# Fitting a minibinder to a clostridial acyl carrier protein

The binder covered a patch of strands and adjoining loops on its target, an acyl carrier protein from Clostridia. This surface mixed exposed hydrophobic side chains with histidines and acidic groups, and it included the target's C-terminal tail.

Target sequence: MTAKDLRDRIESLCTHVLFEYNEKECGVDPFNAKHFDVWCGDDFMEAHSIDEVMKTPFFDGKALEDIVDLLENVEGM

Starting binder, 70 residues: NREERFTRRSLEYLFRLADFIEKNPESLVGRYEALIKYIEKLEKDKDPEARKKAREIKRRVMKVWRALNQ

The two are predicted to dock like this:
């Protein structure tokens, strides 16, 4: 899975995405193009664009687009 | 197990999404068919409670869709 593939899946707004990172349960829940809930373990943020989802250093100080190869058990519809 | 966790998380997301759609009906435009298809997969889940919840979510989403088209 590439960063582009993950971005496209989230941006489609048809499904949520679940994954594991650094032994934590994480995910992205899309509601519309300007509202995404992003969570990882006990950490939470509201993102207002797909760029914010992909580029904010939320995941232990890393951006989602930079850690795609390290995600485990990626699930989504 | 991982399958049960995925079903639980999917239903939790879909309940919140249904709440959002009821408050923002225009967000359903262009995504209705895909969303219904996704919910219908959960209507076939092994767990009877998951199937019941999926049916409820489907009813809520369909109600919004009908209102948009009247």

The binder's first helix lay across target His16, Leu18 and Phe31, with arginines facing target Glu25, Asp29, Asp37 and Glu75. Its connecting loop and second helix met the target loop running from Leu13 to His16. All structures and effects on binding described here were computed, and none was measured.

Each mutant was built on the best design so far, called the baseline, and compared with it.

## The first helix and the target strands

Isoleucine in place of binder Phe20 was expected to reduce affinity greatly. The phenylalanine had rested against target Phe31 and Asn32, whereas isoleucine reached only Phe31. A short, branched side chain probably could not cover this surface as a flat ring did.

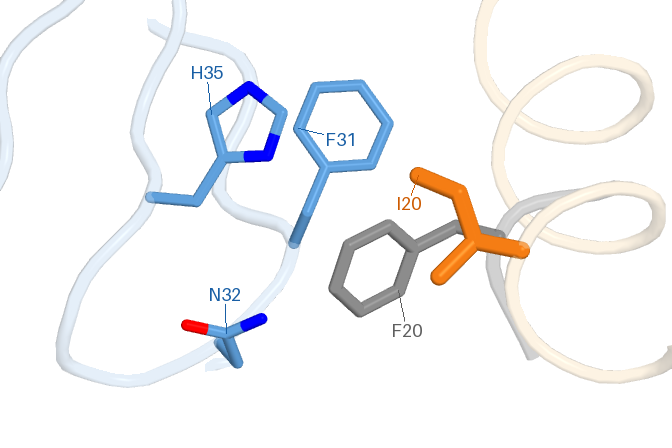
Isoleucine (new side chain, orange) in place of binder Phe20 (old side chain, gray), with target Phe31, Asn32 and His35 in blue. Here and below, any dashes link polar atoms that lie close in one sampled model; the text follows the consensus of the predictions, so the two can differ.

Tryptophan in place of binder Tyr13 was predicted to enhance affinity, and this mutant became the baseline. Both rings lay among target Thr15, His16, Asp29, Pro30 and Phe31 and hydrogen-bonded to the Pro30 backbone. The larger indole may have filled the site better while still offering a hydrogen-bond donor. Elsewhere, binder Phe6 and Ser10 settled against target His16, although binder Arg2 lost its salt bridge to target Glu75.

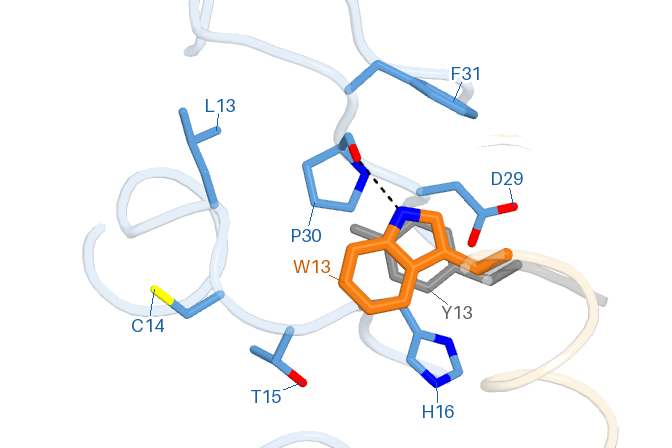
Tryptophan in place of binder Tyr13, with target Thr15, His16, Asp29, Pro30 and Phe31.

With aspartate in place of binder Arg9, expected affinity fell sharply. In the baseline, the arginine touched target Leu18 and Trp39 and formed a salt bridge with Asp29. Aspartate kept only the Leu18 contact and brought a negative charge to an acidic surface, where it was probably repelled.

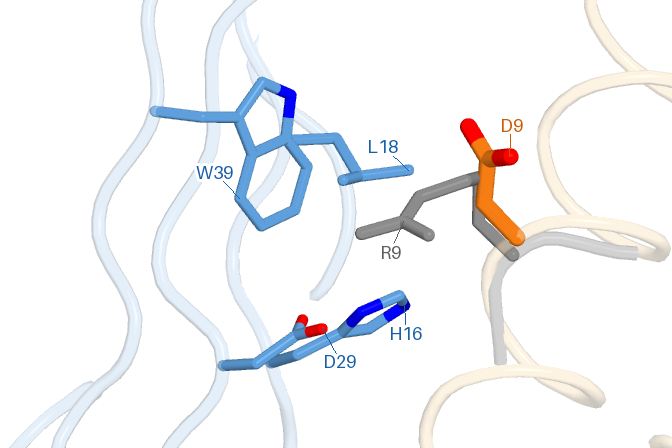
Aspartate in place of binder Arg9, with target Leu18, Asp29 and Trp39.

## The connecting loop and the middle of the interface

Serine in place of binder Asn1, together with phenylalanine in place of binder Arg31, was expected to enhance affinity. Both substitutions were carried forward. Position 1 had no lasting contact with the target in either form. In the connecting loop, phenylalanine gave up the arginine's hydrogen bonds to the backbone of target Leu13 and Phe31 but stayed against Leu13. A nonpolar ring plausibly suited that leucine, though this mutant could not separate the two substitutions.

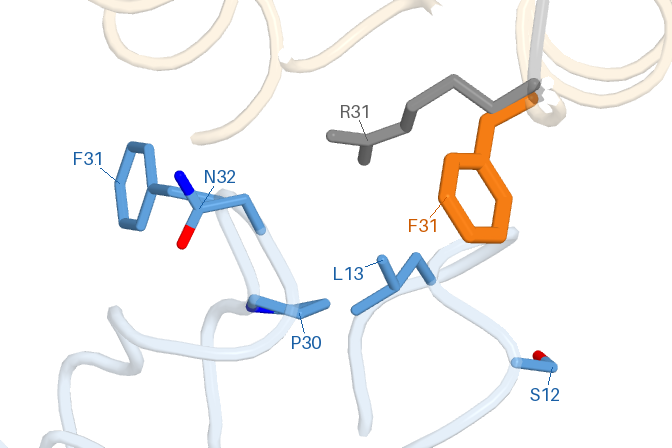
Phenylalanine in place of binder Arg31, with target Ser12, Leu13 and Phe31.

Tyrosine in place of binder Trp13 brought a large predicted reduction in affinity. It touched the same target residues and kept the bond to the Pro30 backbone, so its own contacts did not explain the loss. Binder Phe6 left target His16 and met Met77, which hinted that ring size at position 13 influenced how neighbouring side chains sat.

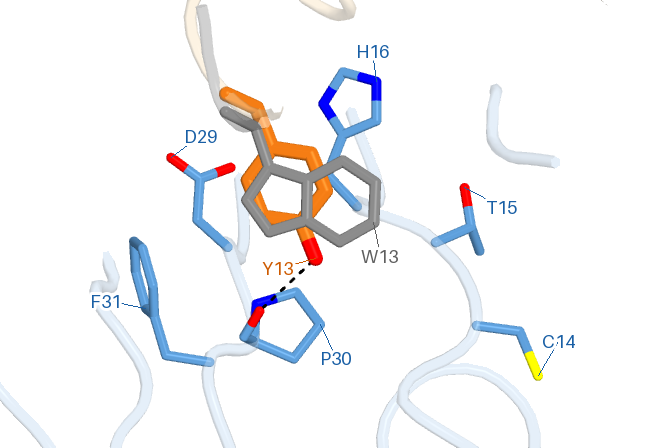
Tyrosine in place of binder Trp13, with target Thr15, His16, Asp29 and Pro30.

A mutant with isoleucine in place of binder Phe20 and threonine in place of binder Ala34 was expected to bind much more weakly. Isoleucine reached target Phe31 but lost Asn32 and His35, and binder Ser27 lost its hydrogen bond to target Asn32. Threonine, on the second helix, made fuller contact with target Cys14 than alanine had. The earlier result for isoleucine alone made it the likelier cause.

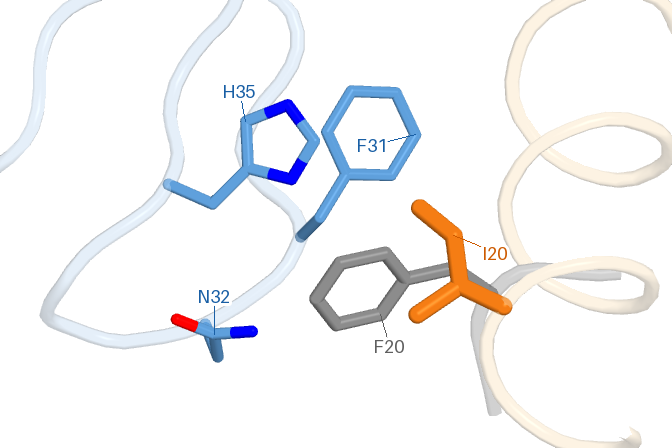
Isoleucine in place of binder Phe20, with target Phe31, Asn32 and His35.

Combining glutamine in place of binder Phe6 with isoleucine in place of binder Trp13 severely reduced predicted affinity. The mutant could not be placed reliably on the target, so its contacts were unknown. The phenylalanine had covered target His16, Leu18, Glu75 and Gly76, and the isoleucine side chain had no donor to replace the tryptophan's bond to target Pro30. Removing both rings may have left the first helix poorly anchored.

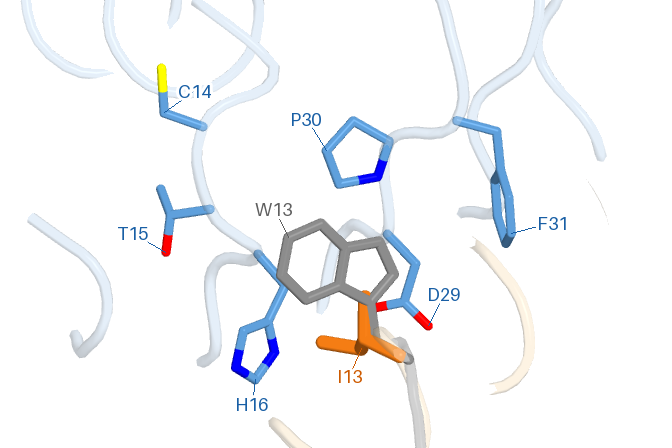
Isoleucine in place of binder Trp13, with the mutant laid onto the baseline's pose beside target His16, Asp29 and Pro30.

Tyrosine in place of binder Trp13, paired with arginine in place of binder Phe31, was expected to reduce affinity. Arginine recovered its bonds to the backbone of target Leu13 and Phe31, but binder Phe6 and Ser10 no longer nestled against target His16. The loss was milder than with tyrosine alone, suggesting that the preferred side chain at binder position 31 depended on the ring at position 13.

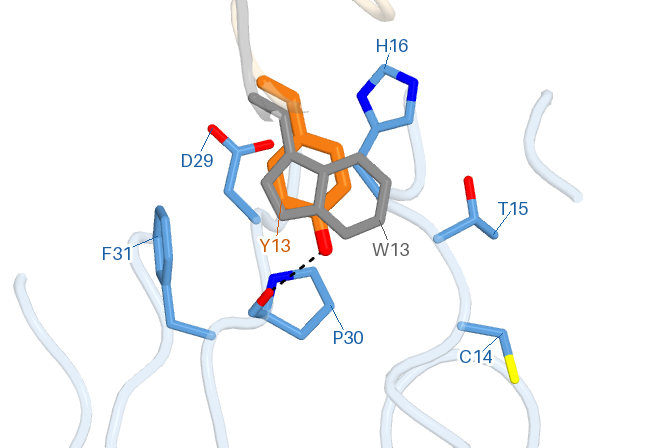
Tyrosine in place of binder Trp13, with target Thr15, His16, Pro30 and Phe31.

Expected affinity dropped steeply with serine in place of binder Trp13 and phenylalanine in place of binder Tyr38. No dependable bound structure emerged. Serine was probably too small for the indole's site, and phenylalanine lacked the hydroxyl with which Tyr38 could hydrogen-bond to target His16. Either substitution could have contributed.

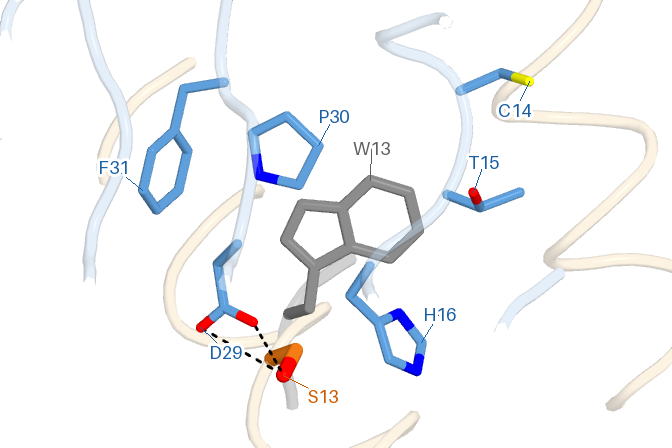
Serine in place of binder Trp13, with target Thr15, His16, Asp29 and Pro30.

## Around target His16, Cys14 and the tail

Methionine in place of binder Ser10 was predicted to reduce affinity greatly, and it left the binder's position uncertain. The serine had sat close against target His16 and hydrogen-bonded to it. A long, nonpolar side chain would forfeit that bond and probably crowd the histidine.

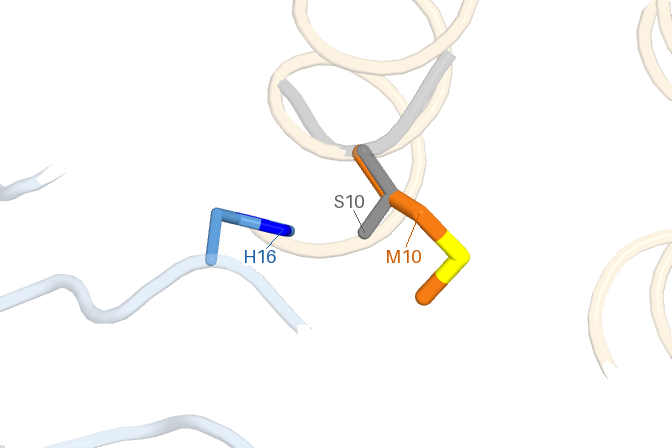
Methionine in place of binder Ser10, with target His16.

Arginine in place of binder Phe6 left expected affinity about the same, and the baseline kept phenylalanine. Arginine retained contact with target Leu18, formed salt bridges with Glu25 and Glu75, and hydrogen-bonded to the Asn73 backbone. These gains seemed to be offset by the loss of the ring's contacts with target His16 and Gly76 and of the bridge from binder Arg9 to target Glu25.

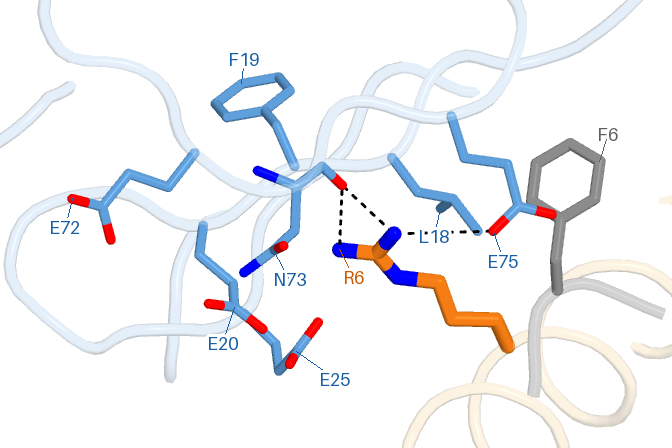
Arginine in place of binder Phe6, with target Leu18, Glu25, Asn73 and Glu75.

Glycine in place of binder Ala34 made no appreciable difference to predicted affinity and was not retained. Both residues only grazed target Cys14, so the alanine's methyl group apparently added little.

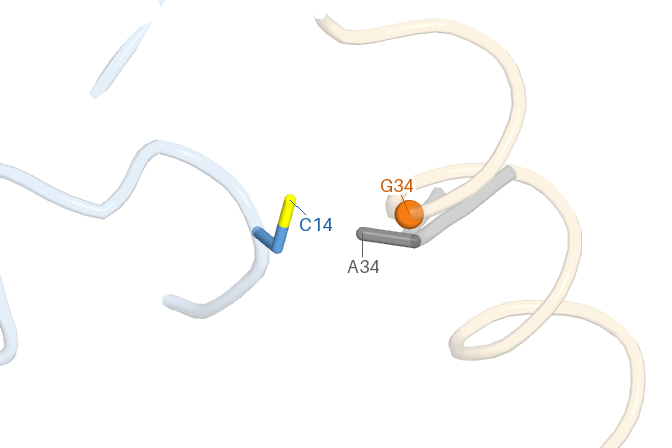
Glycine in place of binder Ala34, with target Cys14.

Asparagine in place of binder Tyr38 was expected to enhance affinity, and it joined the baseline. Tyrosine had leaned on target Thr15 and hydrogen-bonded to His16. Asparagine instead bonded to the backbone of target Cys14 and touched Met77. Binder Phe6 also gained contact with target Met77, and binder Trp13 with target Cys14 and Phe31. The compact amide may have let both helices settle more closely.

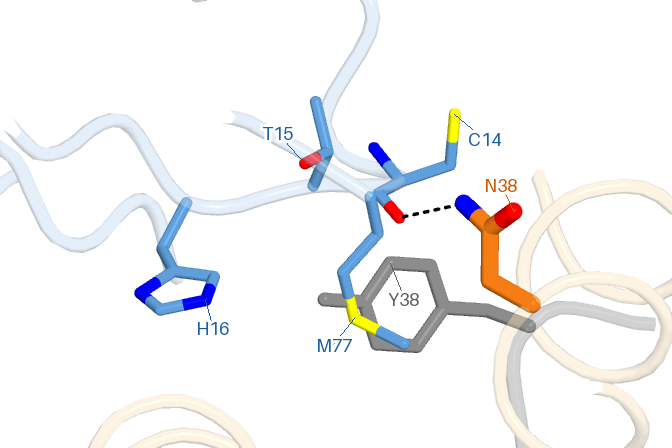
Asparagine in place of binder Tyr38, with target Cys14, Thr15, His16 and Met77.

## The hydrophobic face of the first helix

On this baseline, tyrosine in place of binder Trp13 with arginine in place of binder Phe31 lowered predicted affinity. Tyrosine kept the bond to target Pro30 but lost the indole's contacts with target Cys14, Phe31 and Met77. Arginine regained its backbone hydrogen bonds while giving up contact with target Ser12. Those bonds apparently did not make up for the lost packing.

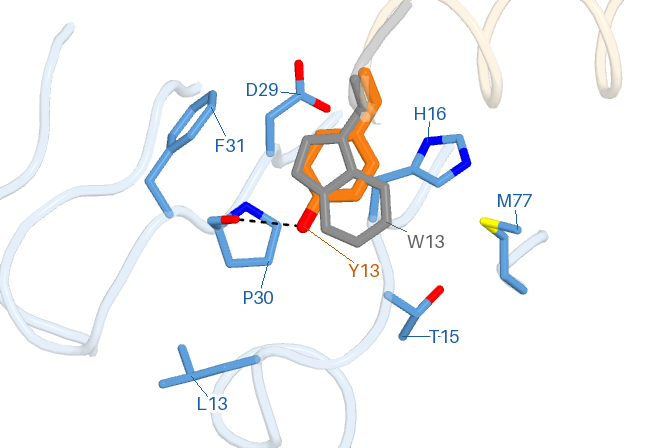
Tyrosine in place of binder Trp13, with target His16, Pro30, Phe31 and Met77.

Methionine in place of binder Leu17 was expected to reduce affinity. Either side chain reached target Phe31, but with methionine, binder Phe6 and Ser10 lost their packing against target His16, and binder Trp13 lost target Cys14. The branched, less flexible leucine may have supported the surrounding fit better.

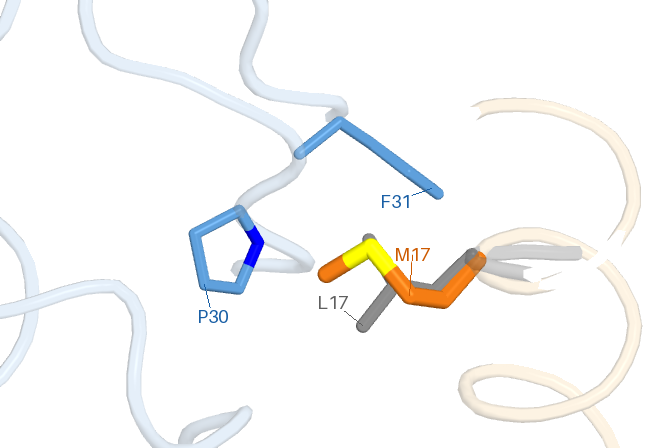
Methionine in place of binder Leu17, with target Pro30 and Phe31.

With glutamine in place of binder Phe6, computed affinity declined. Glutamine stayed against target Leu18 and Glu75 and hydrogen-bonded to the Gly76 backbone, but it lost His16 and Met77. Unlike the arginine tried earlier, it offered no salt bridges that might compensate for the missing ring.

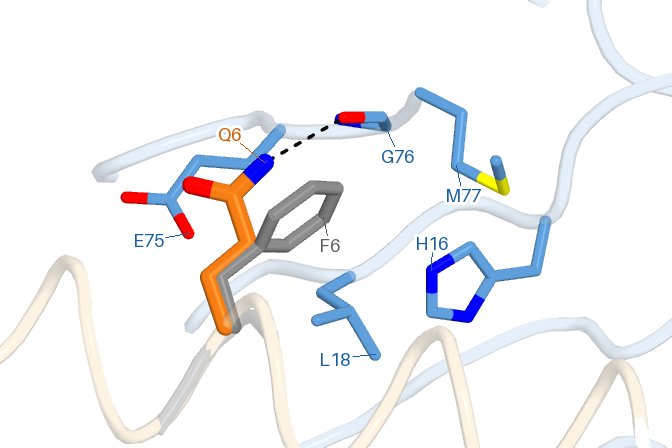
Glutamine in place of binder Phe6, with target His16, Leu18, Glu75, Gly76 and Met77.

## The edges near target Asn32 and Asn73

Tyrosine in place of binder Ser27 was expected to reduce affinity substantially. This loop position still touched target Asn32 but no longer hydrogen-bonded to it, and binder Phe20 lost target His35. The bulky ring probably held its hydroxyl too far out and disturbed the packing nearby.

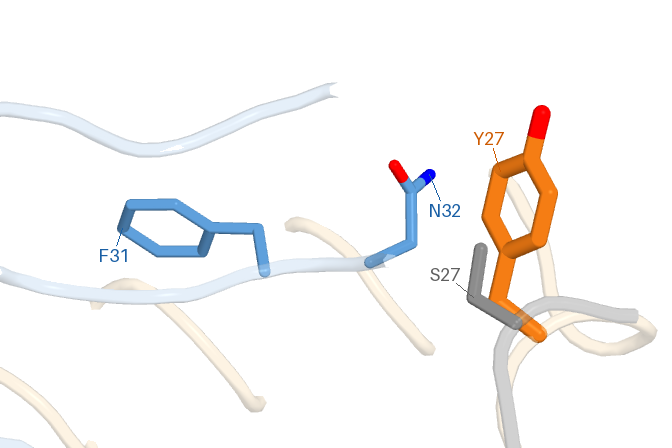
Tyrosine in place of binder Ser27, with target Phe31 and Asn32.

Alanine in place of binder Arg2 left predicted affinity essentially unchanged, so arginine stayed. Alanine lost the hydrogen bond and packing with target Asn73 and only brushed Glu75. Those contacts at the tip of the helix seemed dispensable, perhaps because water could readily replace them.

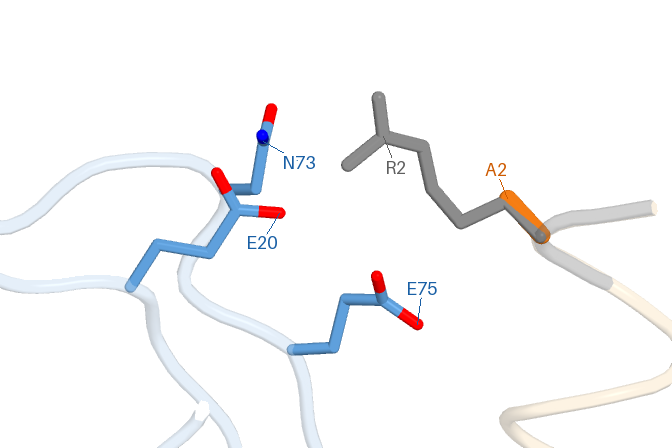
Alanine in place of binder Arg2, with target Glu20, Asn73 and Glu75.

Tyrosine in place of binder Trp13, alongside aspartate in place of binder Ser27, was expected to reduce affinity. Aspartate preserved the serine's hydrogen bond and contact with target Asn32, whereas tyrosine lost target Cys14, Phe31 and Met77. This pointed toward the smaller ring as the cause, though aspartate was never tried alone.

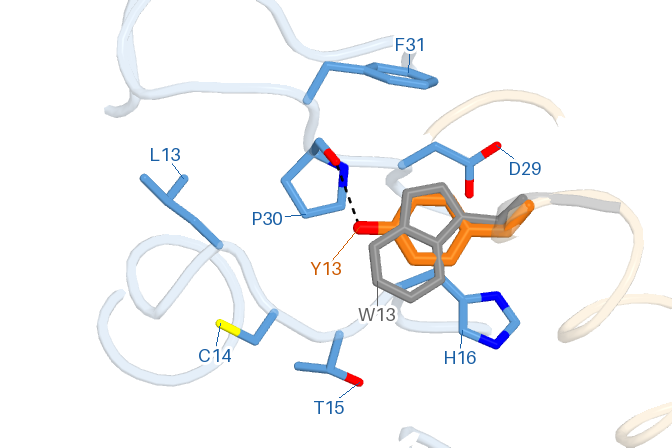
Tyrosine in place of binder Trp13, with target Cys14, His16, Pro30 and Phe31.

## The interface as a whole

The best design overall carried serine in place of Asn1, tryptophan in place of Tyr13, phenylalanine in place of Arg31 and asparagine in place of Tyr38. Its expected affinity was far higher than that of the starting binder, and its interface was predicted with confidence.

Final binder: SREERFTRRSLEWLFRLADFIEKNPESLVGFYEALIKNIEKLEKDKDPEARKKAREIKRRVMKVWRALNQ

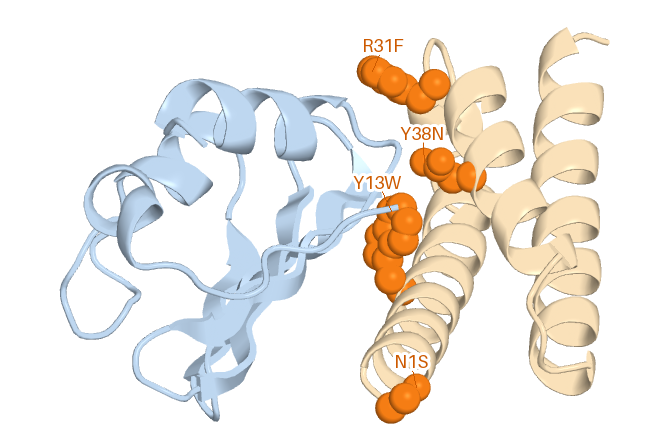
The whole final complex, with the target in pale blue, the binder in pale orange and the side chains that differ from the start as orange spheres.

The predictions favored a binder whose first helix presented a row of large hydrophobic side chains. At its centre was Trp13, which combined broad packing with a hydrogen bond to the target Pro30 backbone. Binder Leu17 and Phe20 covered target Phe31, while binder Phe6 spanned target His16, Leu18 and the tail, where arginine was a comparable alternative. Binder Phe31, beside target Leu13, was favored in the company of Trp13, although its benefit was never isolated.

Around this row, the predictions favored compact hydrogen-bonding residues: binder Ser10 for target His16, binder Ser27 for target Asn32 and binder Asn38 for the target Cys14 backbone. Binder Arg9 suited the acidic surface. Binder Arg5 and Arg16 also formed salt bridges but were never varied, and positions 2 and 34 tolerated smaller residues. The binder substitutions predicted to be worth avoiding were a smaller side chain at 13, isoleucine at 20, methionine at 17, glutamine at 6, a negative charge at 9 and bulk at 10 or 27.